Designing an antibody against a bacterial dehydratase

An arginine, long and positively charged, projects from a strand of the putative pterin-4-alpha-carbinolamine dehydratase of Halorhodospira halophila. The surrounding strands and loops form the target site for an antibody Fv. Every structure and binding outcome here comes from prediction, and none has been measured.

Target: MSLTDKTCVPCQGGVAPMDRQQAEQMLVQVPEWSLDTDARMIYRRFKFRNFIDALSFVNRVTEVAEAEDHHPDILLGYGYAEVRIQTHKIEGLHENDFILAAKVDALGA

Starting antibody: VH: QVQLQESGPGLVKPSETLSLTCTVSGFSVSRSNWHWVRQAPGKGLEWLGVIESSRNTYYNTPFTSRLTISVDTSKNQFSLKLSSVTAADTAVYYCAREENTPLKHWGQGTLVTVSS VL: EIVLTQSPDFQSVTPKEKVTITCRASQSIVNFLHWYQQKPDQSPKLLIKHASHLESGIPSRFSGSGSGTDFTLTINSLEAEDAATYYCQQSITLLDTFGQGTKLEIK

Computed backbone of the complex, before any changes:
Amino acid sequence: MSLTDKTCVPCQGGVAPMDRQQAEQMLVQVPEWSLDTDARMIYRRFKFRNFIDALSFVNRVTEVAEAEDHHPDILLGYGYAEVRIQTHKIEGLHENDFILAAKVDALGA
Amino acid sequence: QVQLQESGPGLVKPSETLSLTCTVSGFSVSRSNWHWVRQAPGKGLEWLGVIESSRNTYYNTPFTSRLTISVDTSKNQFSLKLSSVTAADTAVYYCAREENTPLKHWGQGTLVTVSS
Amino acid sequence: EIVLTQSPDFQSVTPKEKVTITCRASQSIVNFLHWYQQKPDQSPKLLIKHASHLESGIPSRFSGSGSGTDFTLTINSLEAEDAATYYCQQSITLLDTFGQGTKLEIK
């Protein structure tokens, strides 16, 4: 809820990425998401009945990403999609990543 | 800290309905996907089914005619009903919370014995 | 239905030893494979998710590897407390399945 009320902002160069502890605190607000091993990316897997339902979800994620001007990597397969979010410019995690994750979660309703 | 606790009768007569409840604390039952898994004495884990946050349910094939999983948001609980039980349904029953596909949080399990 | 076959079913092991447990899927599950530890009279405990991602709080002596159909759980330098039954689980479809389990006992 509170993250979904926010909008992604341009990330300034030279901003330090979140450390693991900061990222873990942010995950409390998006508890279905996981950190990767290095705490540089968050990701969530979504399951569907078939390929077309997974693709439909990916298209909806695309609309949110375009609106926020913040873009994930997405793995699409038969009956699943994995959404991966990081801030490449700082090689790690920023509040924007969690804002996008929360808005992606809102699509699964 | 998410906690799950199974409750229900430990003894059920053959042909009757096994009914269990999982009480969830520290997390809203309206979020996440919630699973039931069982383990017959001395045997491995057997997945029974899931209720998704969307309220869609998916059941393991042998149980599709007998199993019902439901949610009670007012009590923050989800439940299992397994009809027409036999001795083969004797097992420890676990409830579990899915987190990003694996089952992250588990209840302590409750033994249900089906016997005359 | 996706069948997971673990090997071995049972292994007697010595502390400090490296232990390897395998899980083979009947069809590709990409990396939707998870490992659980279950000690006697306890609930299963998630060790590794998504084939290789160690869960928070799990000792670093545990690791997982593999993708597709062949997966491995490795315990580097076994501790006595690692005596337990280990299960793999796939979650690529809406219907999950577990492997049959691998029991580790201390010699």
């Amino acid at each position: 809820m509170s993250l979904t009320d926010k909008t992604c902002v341009p990330c300034q160069g030279g901003v330090a990425p979140m450390d693991r502890q900061q990222a873990e605190q942010m995950l409390v607000q998006v508890p279905e998401w996981s950190l990767d091993t290095d705490a540089r990316m968050i990701y969530r897997r979504f399951k569907f009945r078939n390929f077309i339902d997974a693709l439909s979800f990916v298209n909806r994620v695309t609309e949110v990403a375009e609106a926020e001007d913040h873009h994930p990597d997405i793995l699409l397969g038969y009956g699943y999609a994995e959404v991966r979010i990081q801030t490449h410019k700082i090689e790690g995690l920023h509040e924007n990543d969690f804002i996008l994750a929360a808005k992606v979660d809102a699509l699964g309703a | 800290q998410v906690q799950l606790q199974e409750s229900g009768p430990g003894l059920v007569k053959p042909s009757e309905t096994l009914s269990l409840t999982c009480t969830v604390s520290g997390f809203s039952v309206s979020r996440s996907n919630w699973h039931w898994v069982r383990q017959a004495p001395g045997k491995g884990l057997e997945w029974l089914g899931v209720i998704e946050s969307s309220r869609n349910t998916y059941y393991n094939t042998p149980f599709t005619s007998r199993l019902t999983i439901s949610v009670d948001t007012s009590k923050n609980q989800f439940s299992l009903k397994l009809s027409s039980v036999t001795a083969a349904d004797t097992a420890v029953y676990y409830c579990a919370r899915e987190e990003n596909t694996p089952l992250k949080h588990w209840g302590q399990g409750t033994l249900v014995t089906v016997s005359s | 239905e996706i069948v997971l076959t673990q090997s071995p079913d049972f292994q007697s092991v010595t502390p400090k030893e490296k232990v390897t447990i395998t899980c083979r899927a009947s069809q590709s599950i990409v990396n939707f494979l998870h490992w659980y530890q279950q000690k006697p009279d306890q609930s299963p405990k998630l060790l590794i998710k998504h084939a290789s991602h160690l869960e928070s709080g799990i000792p670093s002596r545990f690791s997982g590897s593999g993708s597709g159909t062949d997966f491995t759980l490795t315990i580097n330098s076994l501790e006595a407390e690692d005596a337990a039954t280990y299960y793999c689980q796939q979650s690529i479809t809406l219907l999950d399945t577990f492997g049959q389990g691998t029991k580790l006992e201390i010699k």

Numbering runs sequentially along each chain, without an antibody numbering scheme. Antibody residues are marked heavy-chain or light-chain, and all others belong to the target. Each round mutates the parent sequence, meaning the best design so far.

Problem 1. Indicate whether light-chain N31→D and H53→L raise, lower or preserve predicted binding.

Solution. They raise it, and both are carried forward. The aspartate turns a hydrogen bond with target R45 into a salt bridge. The leucine rests against the ring of target Y43, which histidine only grazes. Either change could account for the gain.

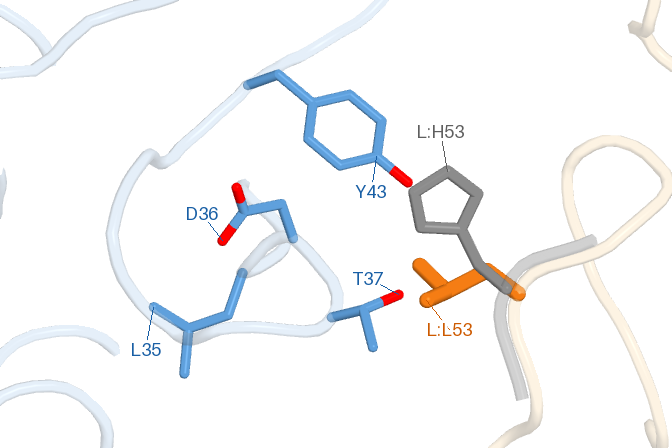
Light-chain H53→L near target D36 and Y43, with the old side chain gray, the new one orange and target residues blue. Only one of the repeated predictions is pictured each time, with dashes for its possible hydrogen bonds; some don't hold up in repeat predictions, and the text doesn't count them.

Problem 2. Where does the variant with heavy-chain E99→Q, T101→I and P102→A land relative to the parent sequence?

Solution. Above it in predicted binding, so it becomes the parent sequence. Where glutamate hardly reaches the target, glutamine hydrogen-bonds to S34 and the backbone of P31, E32 and W33. Its amide can donate hydrogen bonds, which a carboxylate cannot. Isoleucine adds packing against K47, while neither proline nor alanine makes lasting contact. The round does not separate their contributions.

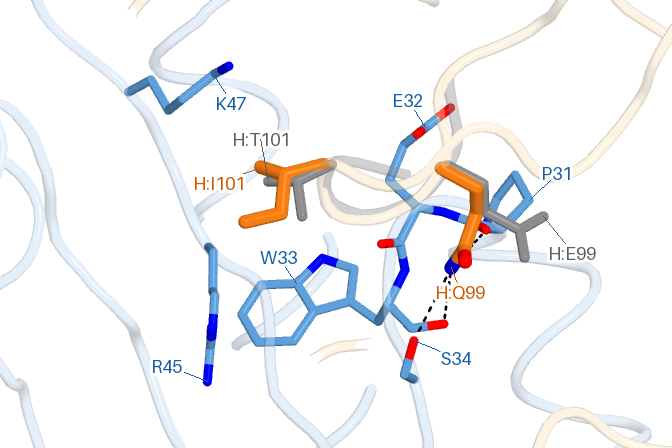
Heavy-chain E99→Q and T101→I with target P31 to S34, R45 and K47.

Problem 3. Is the variant with heavy-chain F27→I and S32→N and light-chain S91→D predicted to bind more tightly than the parent sequence?

Solution. No, predicted binding is far weaker. Isoleucine gives up phenylalanine's packing against target P31, although asparagine bonds to E32 and aspartate keeps the backbone bond to K47. The unchanged heavy-chain Q99 loses its bonds to E32, W33 and S34, suggesting a disturbed fit along that loop.

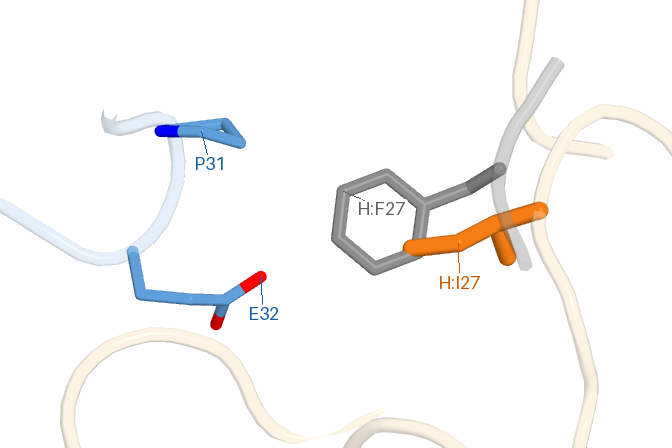
Heavy-chain F27→I with target P31 and E32.

Problem 4. Is predicted binding better, worse or the same with heavy-chain S32→K, Q99→N and N100→E?

Solution. Much worse, and the antibody cannot be placed reliably. In the parent sequence, heavy-chain Q99 bonds to the target loop, and heavy-chain N100 to S34 and the backbone of Y43 and R45. Shortening one amide and replacing the other with an acid may break this network, though the lysine could also contribute.

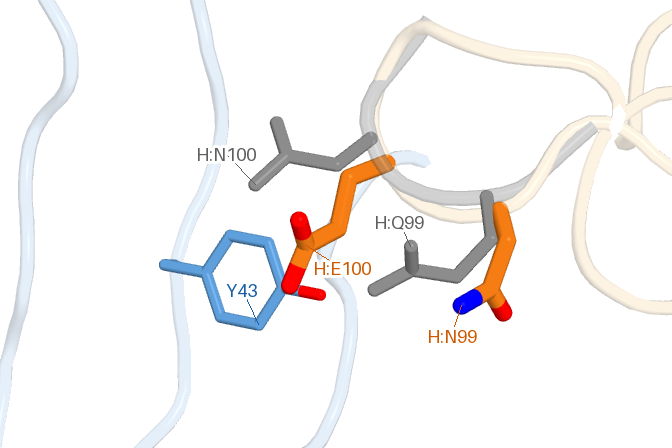
Heavy-chain N100→E and Q99→N near target Y43, with the old binder overlaid on the new pose.

Problem 5. Indicate whether heavy-chain E98→Y and I101→W raise, lower or preserve modelled binding.

Solution. They lower it sharply, leaving no trustworthy pose. The original glutamate only brushes target E32, while isoleucine lies against R45 and K47. Large rings may crowd this region, but there are no dependable new contacts to confirm that.

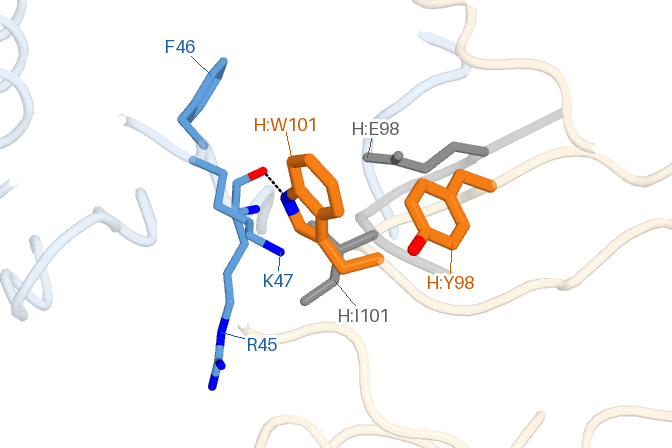
Heavy-chain I101→W and E98→Y with target R45, F46 and K47.

Problem 6. Where do light-chain H50→N, I92→R and T93→D place the design relative to the parent sequence?

Solution. Below it in predicted binding. Asparagine loses histidine's bond to target Y43 and its packing against Y43 and R45. Arginine trades Y80 packing for a bond to the Y78 backbone, and aspartate loses the backbone bond to K47. The salt bridge from light-chain D96 to target K47 also disappears, so the cost may be shared.

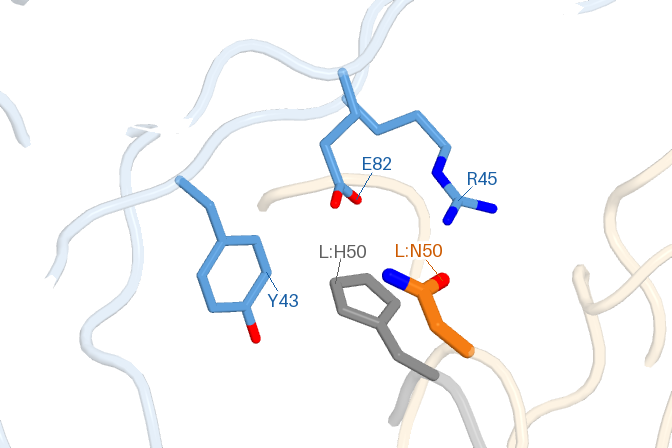
Light-chain H50→N with target Y43, R45 and E82.

Problem 7. Do heavy-chain Y58→E, Q99→K and N100→L tighten predicted binding?

Solution. No, they weaken it greatly. Glutamate gains a salt bridge to target R49, but lysine retains only the P31 bond from glutamine's network. Leucine packs along the strand but has no polar group to replace asparagine's hydrogen bonds. Those losses probably outweigh the new charge pair.

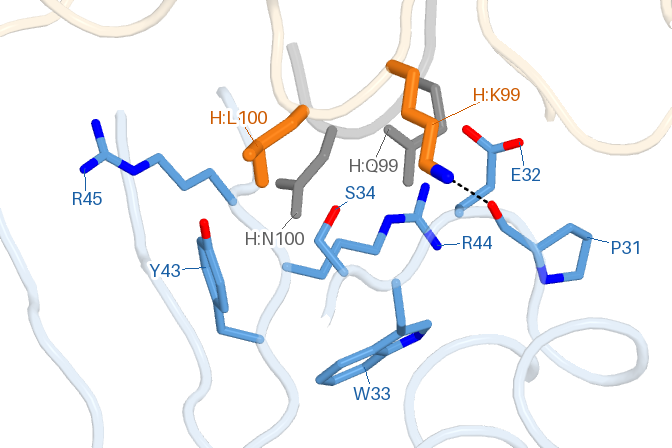
Heavy-chain N100→L and Q99→K with target P31 to S34 and Y43 to R45.

Problem 8. Is the variant with heavy-chain F27→L and light-chain H50→Q better, worse or the same in computed binding?

Solution. About the same, so the parent sequence stays. Leucine preserves the hydrophobic contact with target P31. Glutamine lets go of Y43 but still lies against R45 and bonds to E82, which may compensate.

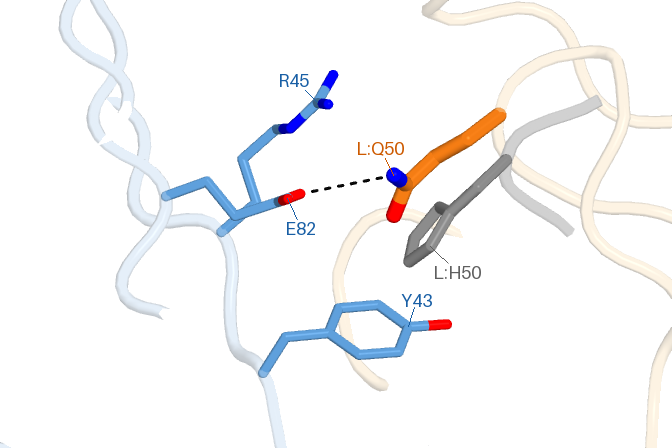
Light-chain H50→Q with target Y43, R45 and E82.

Problem 9. Indicate whether light-chain F32→W raises, lowers or preserves predicted binding.

Solution. It roughly preserves it and is not adopted. Either ring sits against target R45 and Y80. Tryptophan also reaches K47, without evident benefit.

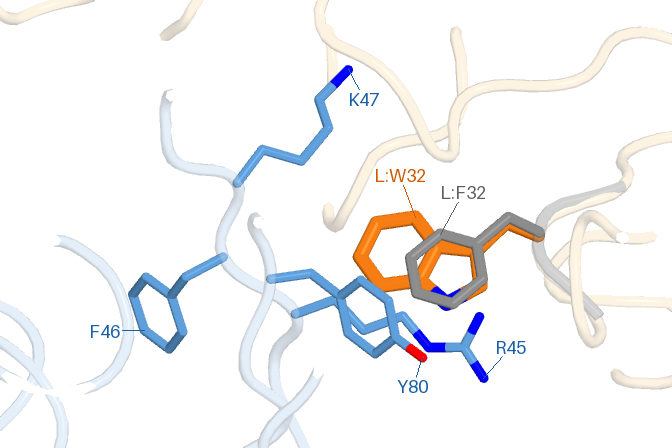
Light-chain F32→W with target R45, K47 and Y80.

Problem 10. Where does heavy-chain I101→T land relative to the parent sequence?

Solution. Slightly above it in predicted binding, and this reversion is carried forward. Both side chains rest against target R45 and K47, so contacts do not explain the small gain. It suggests that the improvement in round 2 comes from the mutations accompanying the isoleucine.

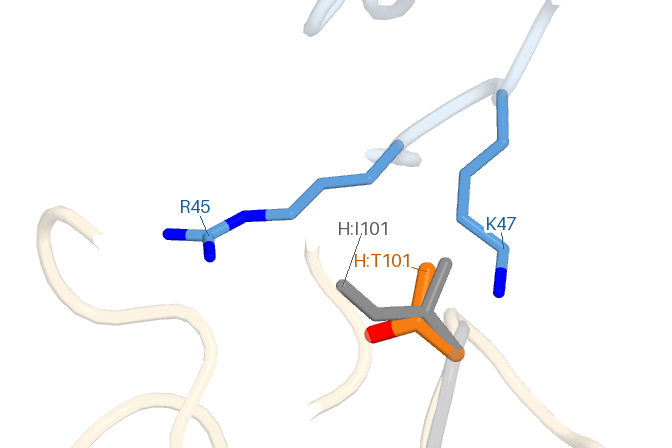
Heavy-chain I101→T with target R45 and K47.

Problem 11. With light-chain L53→H and S91→Q, is the antibody expected to bind more tightly?

Solution. No, modelled binding is weaker. Histidine touches target Y43 but loses leucine's packing against D36, while glutamine keeps the backbone bond to K47. Other residues lose packing against R45, K47 and Y80. Neither mutation can be singled out.

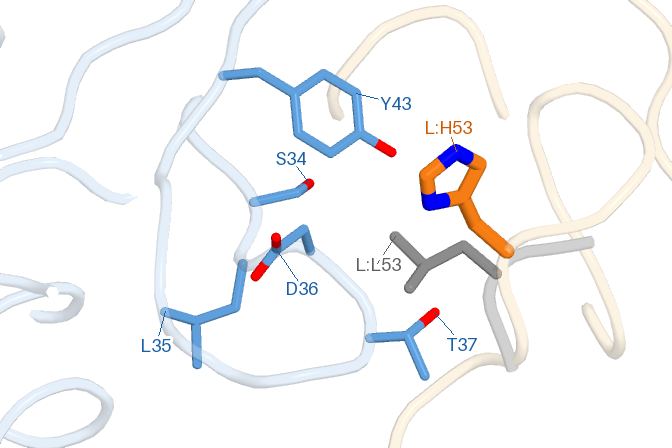
Light-chain L53→H with target D36 and Y43.

Problem 12. Do heavy-chain Q99→W and light-chain L94→W leave predicted binding better, worse or the same?

Solution. Far worse. The heavy-chain tryptophan lacks glutamine's hydrogen bonds to target W33 and S34. The light-chain tryptophan packs only against R49, whereas leucine also covers K47 and F48. The added bulk appears to fit poorly.

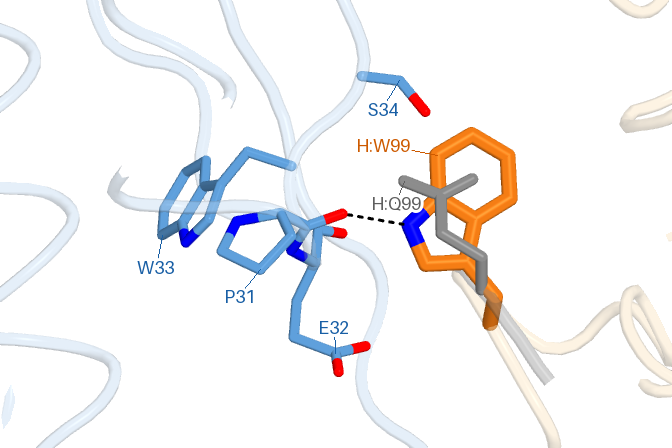
Heavy-chain Q99→W with target P31 to S34.

Problem 13. Indicate whether heavy-chain Q99→G with light-chain L53→T and D96→E raises, lowers or preserves computed binding.

Solution. The combination lowers it greatly. Glycine has no side chain to bond to the target loop, and threonine loses leucine's packing against D36 and Y43. Glutamate maintains the K47 salt bridge, making the other mutations likelier causes.

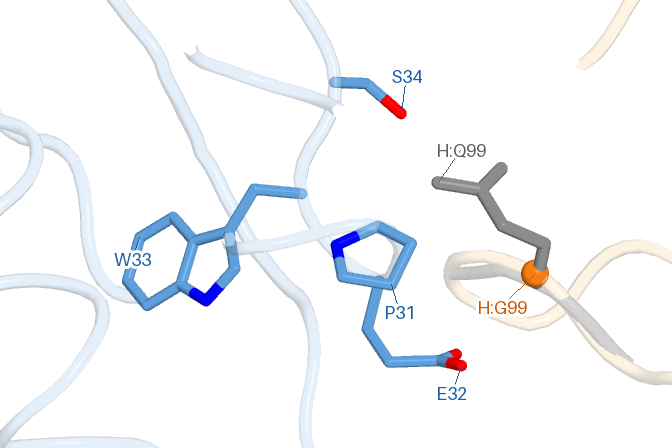
Heavy-chain Q99→G with target P31 to S34.

Problem 14. Where does the variant with heavy-chain Q99→E and light-chain D31→N and F32→W stand against the parent sequence?

Solution. Below it in predicted binding. Glutamate loses the hydrogen bonds to the target loop, and asparagine reduces the R45 salt bridge to a hydrogen bond. Tryptophan again reaches K47 and, being neutral alone, seems the least likely cause.

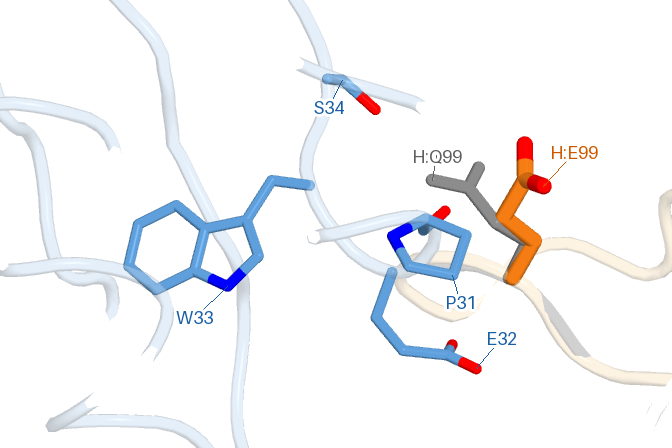
Heavy-chain Q99→E with target P31 to S34.

Problem 15. Is the light-chain D31→K variant predicted to bind more tightly than the parent sequence?

Solution. No, predicted binding is essentially unchanged, and aspartate stays. The salt bridge to target R45 gives way to a backbone hydrogen bond. Since even charge reversal is tolerated, that bridge probably contributes little, which hints that the leucine matters more in round 1.

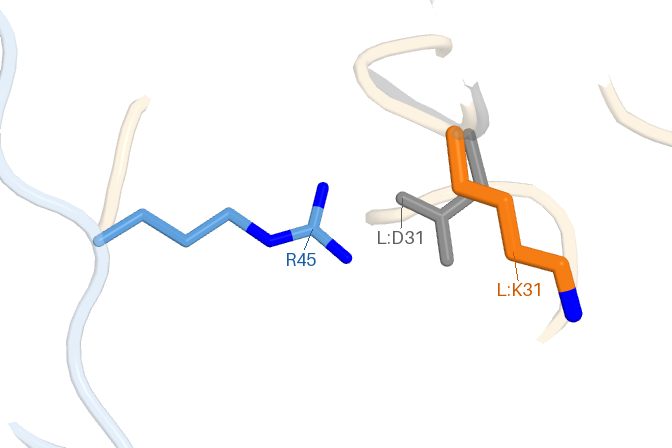
Light-chain D31→K with target R45.

Problem 16. Is modelled binding better, worse or the same with heavy-chain Q99→E and light-chain D31→N?

Solution. Worse. Glutamate merely skims target P31 and E32, and asparagine hydrogen-bonds to R45 in place of the salt bridge. Because that bridge looks dispensable in round 15, the loss of glutamine's network is the likelier explanation.

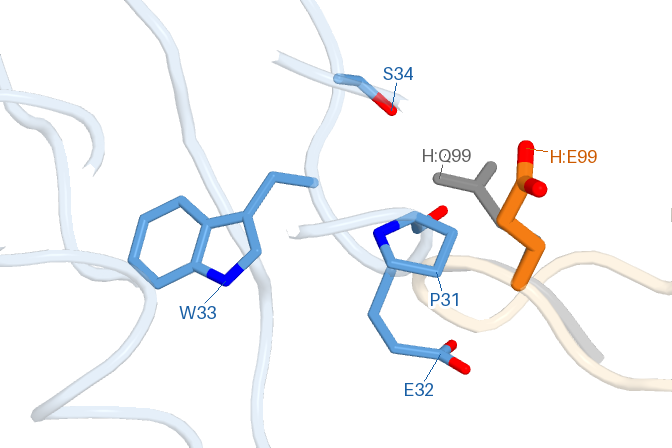
Heavy-chain Q99→E beside target P31, E32, W33 and S34.

Problem 17. Indicate whether light-chain L53→R raises, lowers or preserves predicted binding.

Solution. It lowers it. Arginine still lies against target Y43, but loses the D36 packing and brings its positive charge near R84. Repulsion and a poorer fit are plausible reasons, and here the effect belongs to a single mutation.

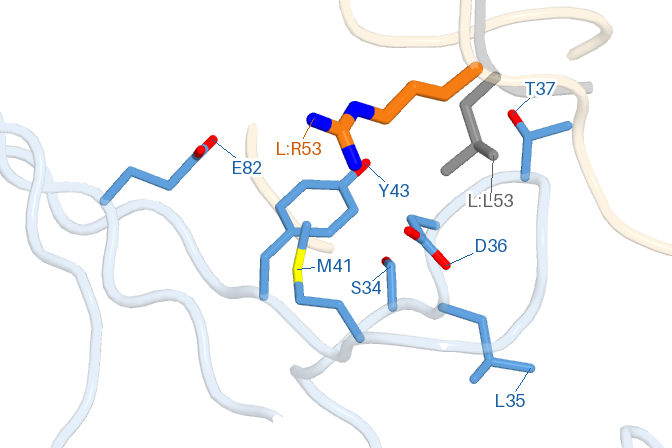
Light-chain L53→R with target D36, M41, Y43 and E82.

Problem 18. Where do heavy-chain E98→N and light-chain H50→F put the design relative to the parent sequence?

Solution. Below it in computed binding. Phenylalanine packs against target Y43 and R45 as histidine does, but cannot hydrogen-bond to Y43. Light-chain K49 also loses its bond to target S34. The heavy-chain position makes little contact either way, though an indirect effect remains possible.

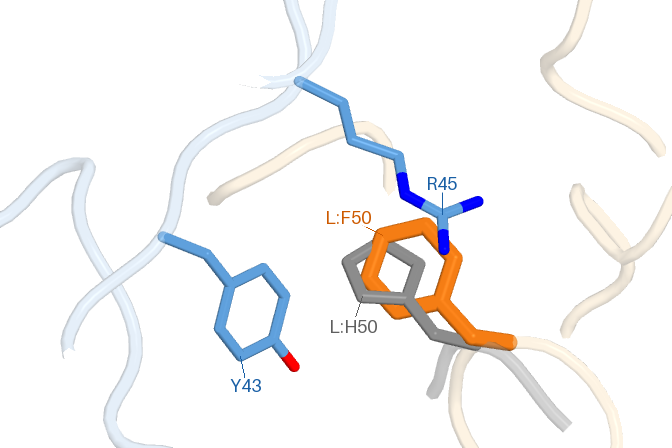
Light-chain H50→F with target Y43 and R45.

Problem 19. Do light-chain K49→H, L94→Y and D96→Y give tighter predicted binding?

Solution. No, it is far weaker. Histidine loses lysine's bond to target S34. The tyrosine replacing leucine gives up packing along K47, F48 and R49, and the one replacing aspartate exchanges the K47 salt bridge for a hydrogen bond and packing. Heavy-chain Q99 also loses bonds, so several changes may add up.

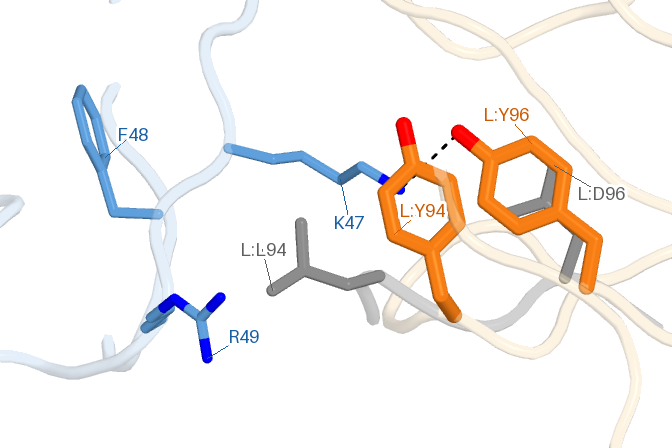
Light-chain L94→Y and D96→Y with target K47, F48 and R49.

The best design overall comes from round 10. It carries heavy-chain E99→Q and P102→A with light-chain N31→D and H53→L. It has a confidently modelled interface and is predicted to bind far better than the starting antibody.

Final antibody: VH: QVQLQESGPGLVKPSETLSLTCTVSGFSVSRSNWHWVRQAPGKGLEWLGVIESSRNTYYNTPFTSRLTISVDTSKNQFSLKLSSVTAADTAVYYCAREQNTALKHWGQGTLVTVSS VL: EIVLTQSPDFQSVTPKEKVTITCRASQSIVDFLHWYQQKPDQSPKLLIKHASLLESGIPSRFSGSGSGTDFTLTINSLEAEDAATYYCQQSITLLDTFGQGTKLEIK

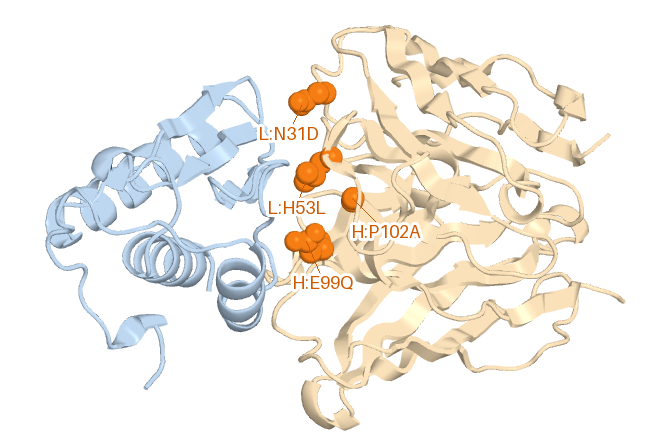
The final complex, with the target pale blue, the binder pale orange and side chains that differ from the start as orange spheres.

The predictions favor neutral amides at the center of the interface: heavy-chain Q99 bonding to the target loop from P31 to S34, and heavy-chain N100 linking S34 to the neighboring strand. Every variant that replaces either fares worse, although each includes other mutations. Nearby, heavy-chain position 101 slightly prefers threonine to isoleucine, and heavy-chain position 27 covers target P31 with phenylalanine or leucine. Heavy-chain R97 pairs with target E32, but its importance is untested.

On the light chain, the predictions favor leucine at position 53 against target D36 and Y43, a side chain that both packs and hydrogen-bonds at position 50, and either phenylalanine or tryptophan at position 32. Charge at light-chain position 31 seems to matter little. The best design also keeps light-chain K49 bonded to target S34, light-chain L94 along K47 to R49, and an acid at light-chain position 96 facing K47.

The models argue against arginine at light-chain position 53, and against combinations that put bulky rings into either chain's third binding loop or give up the central hydrogen bonds for extra packing or a salt bridge elsewhere.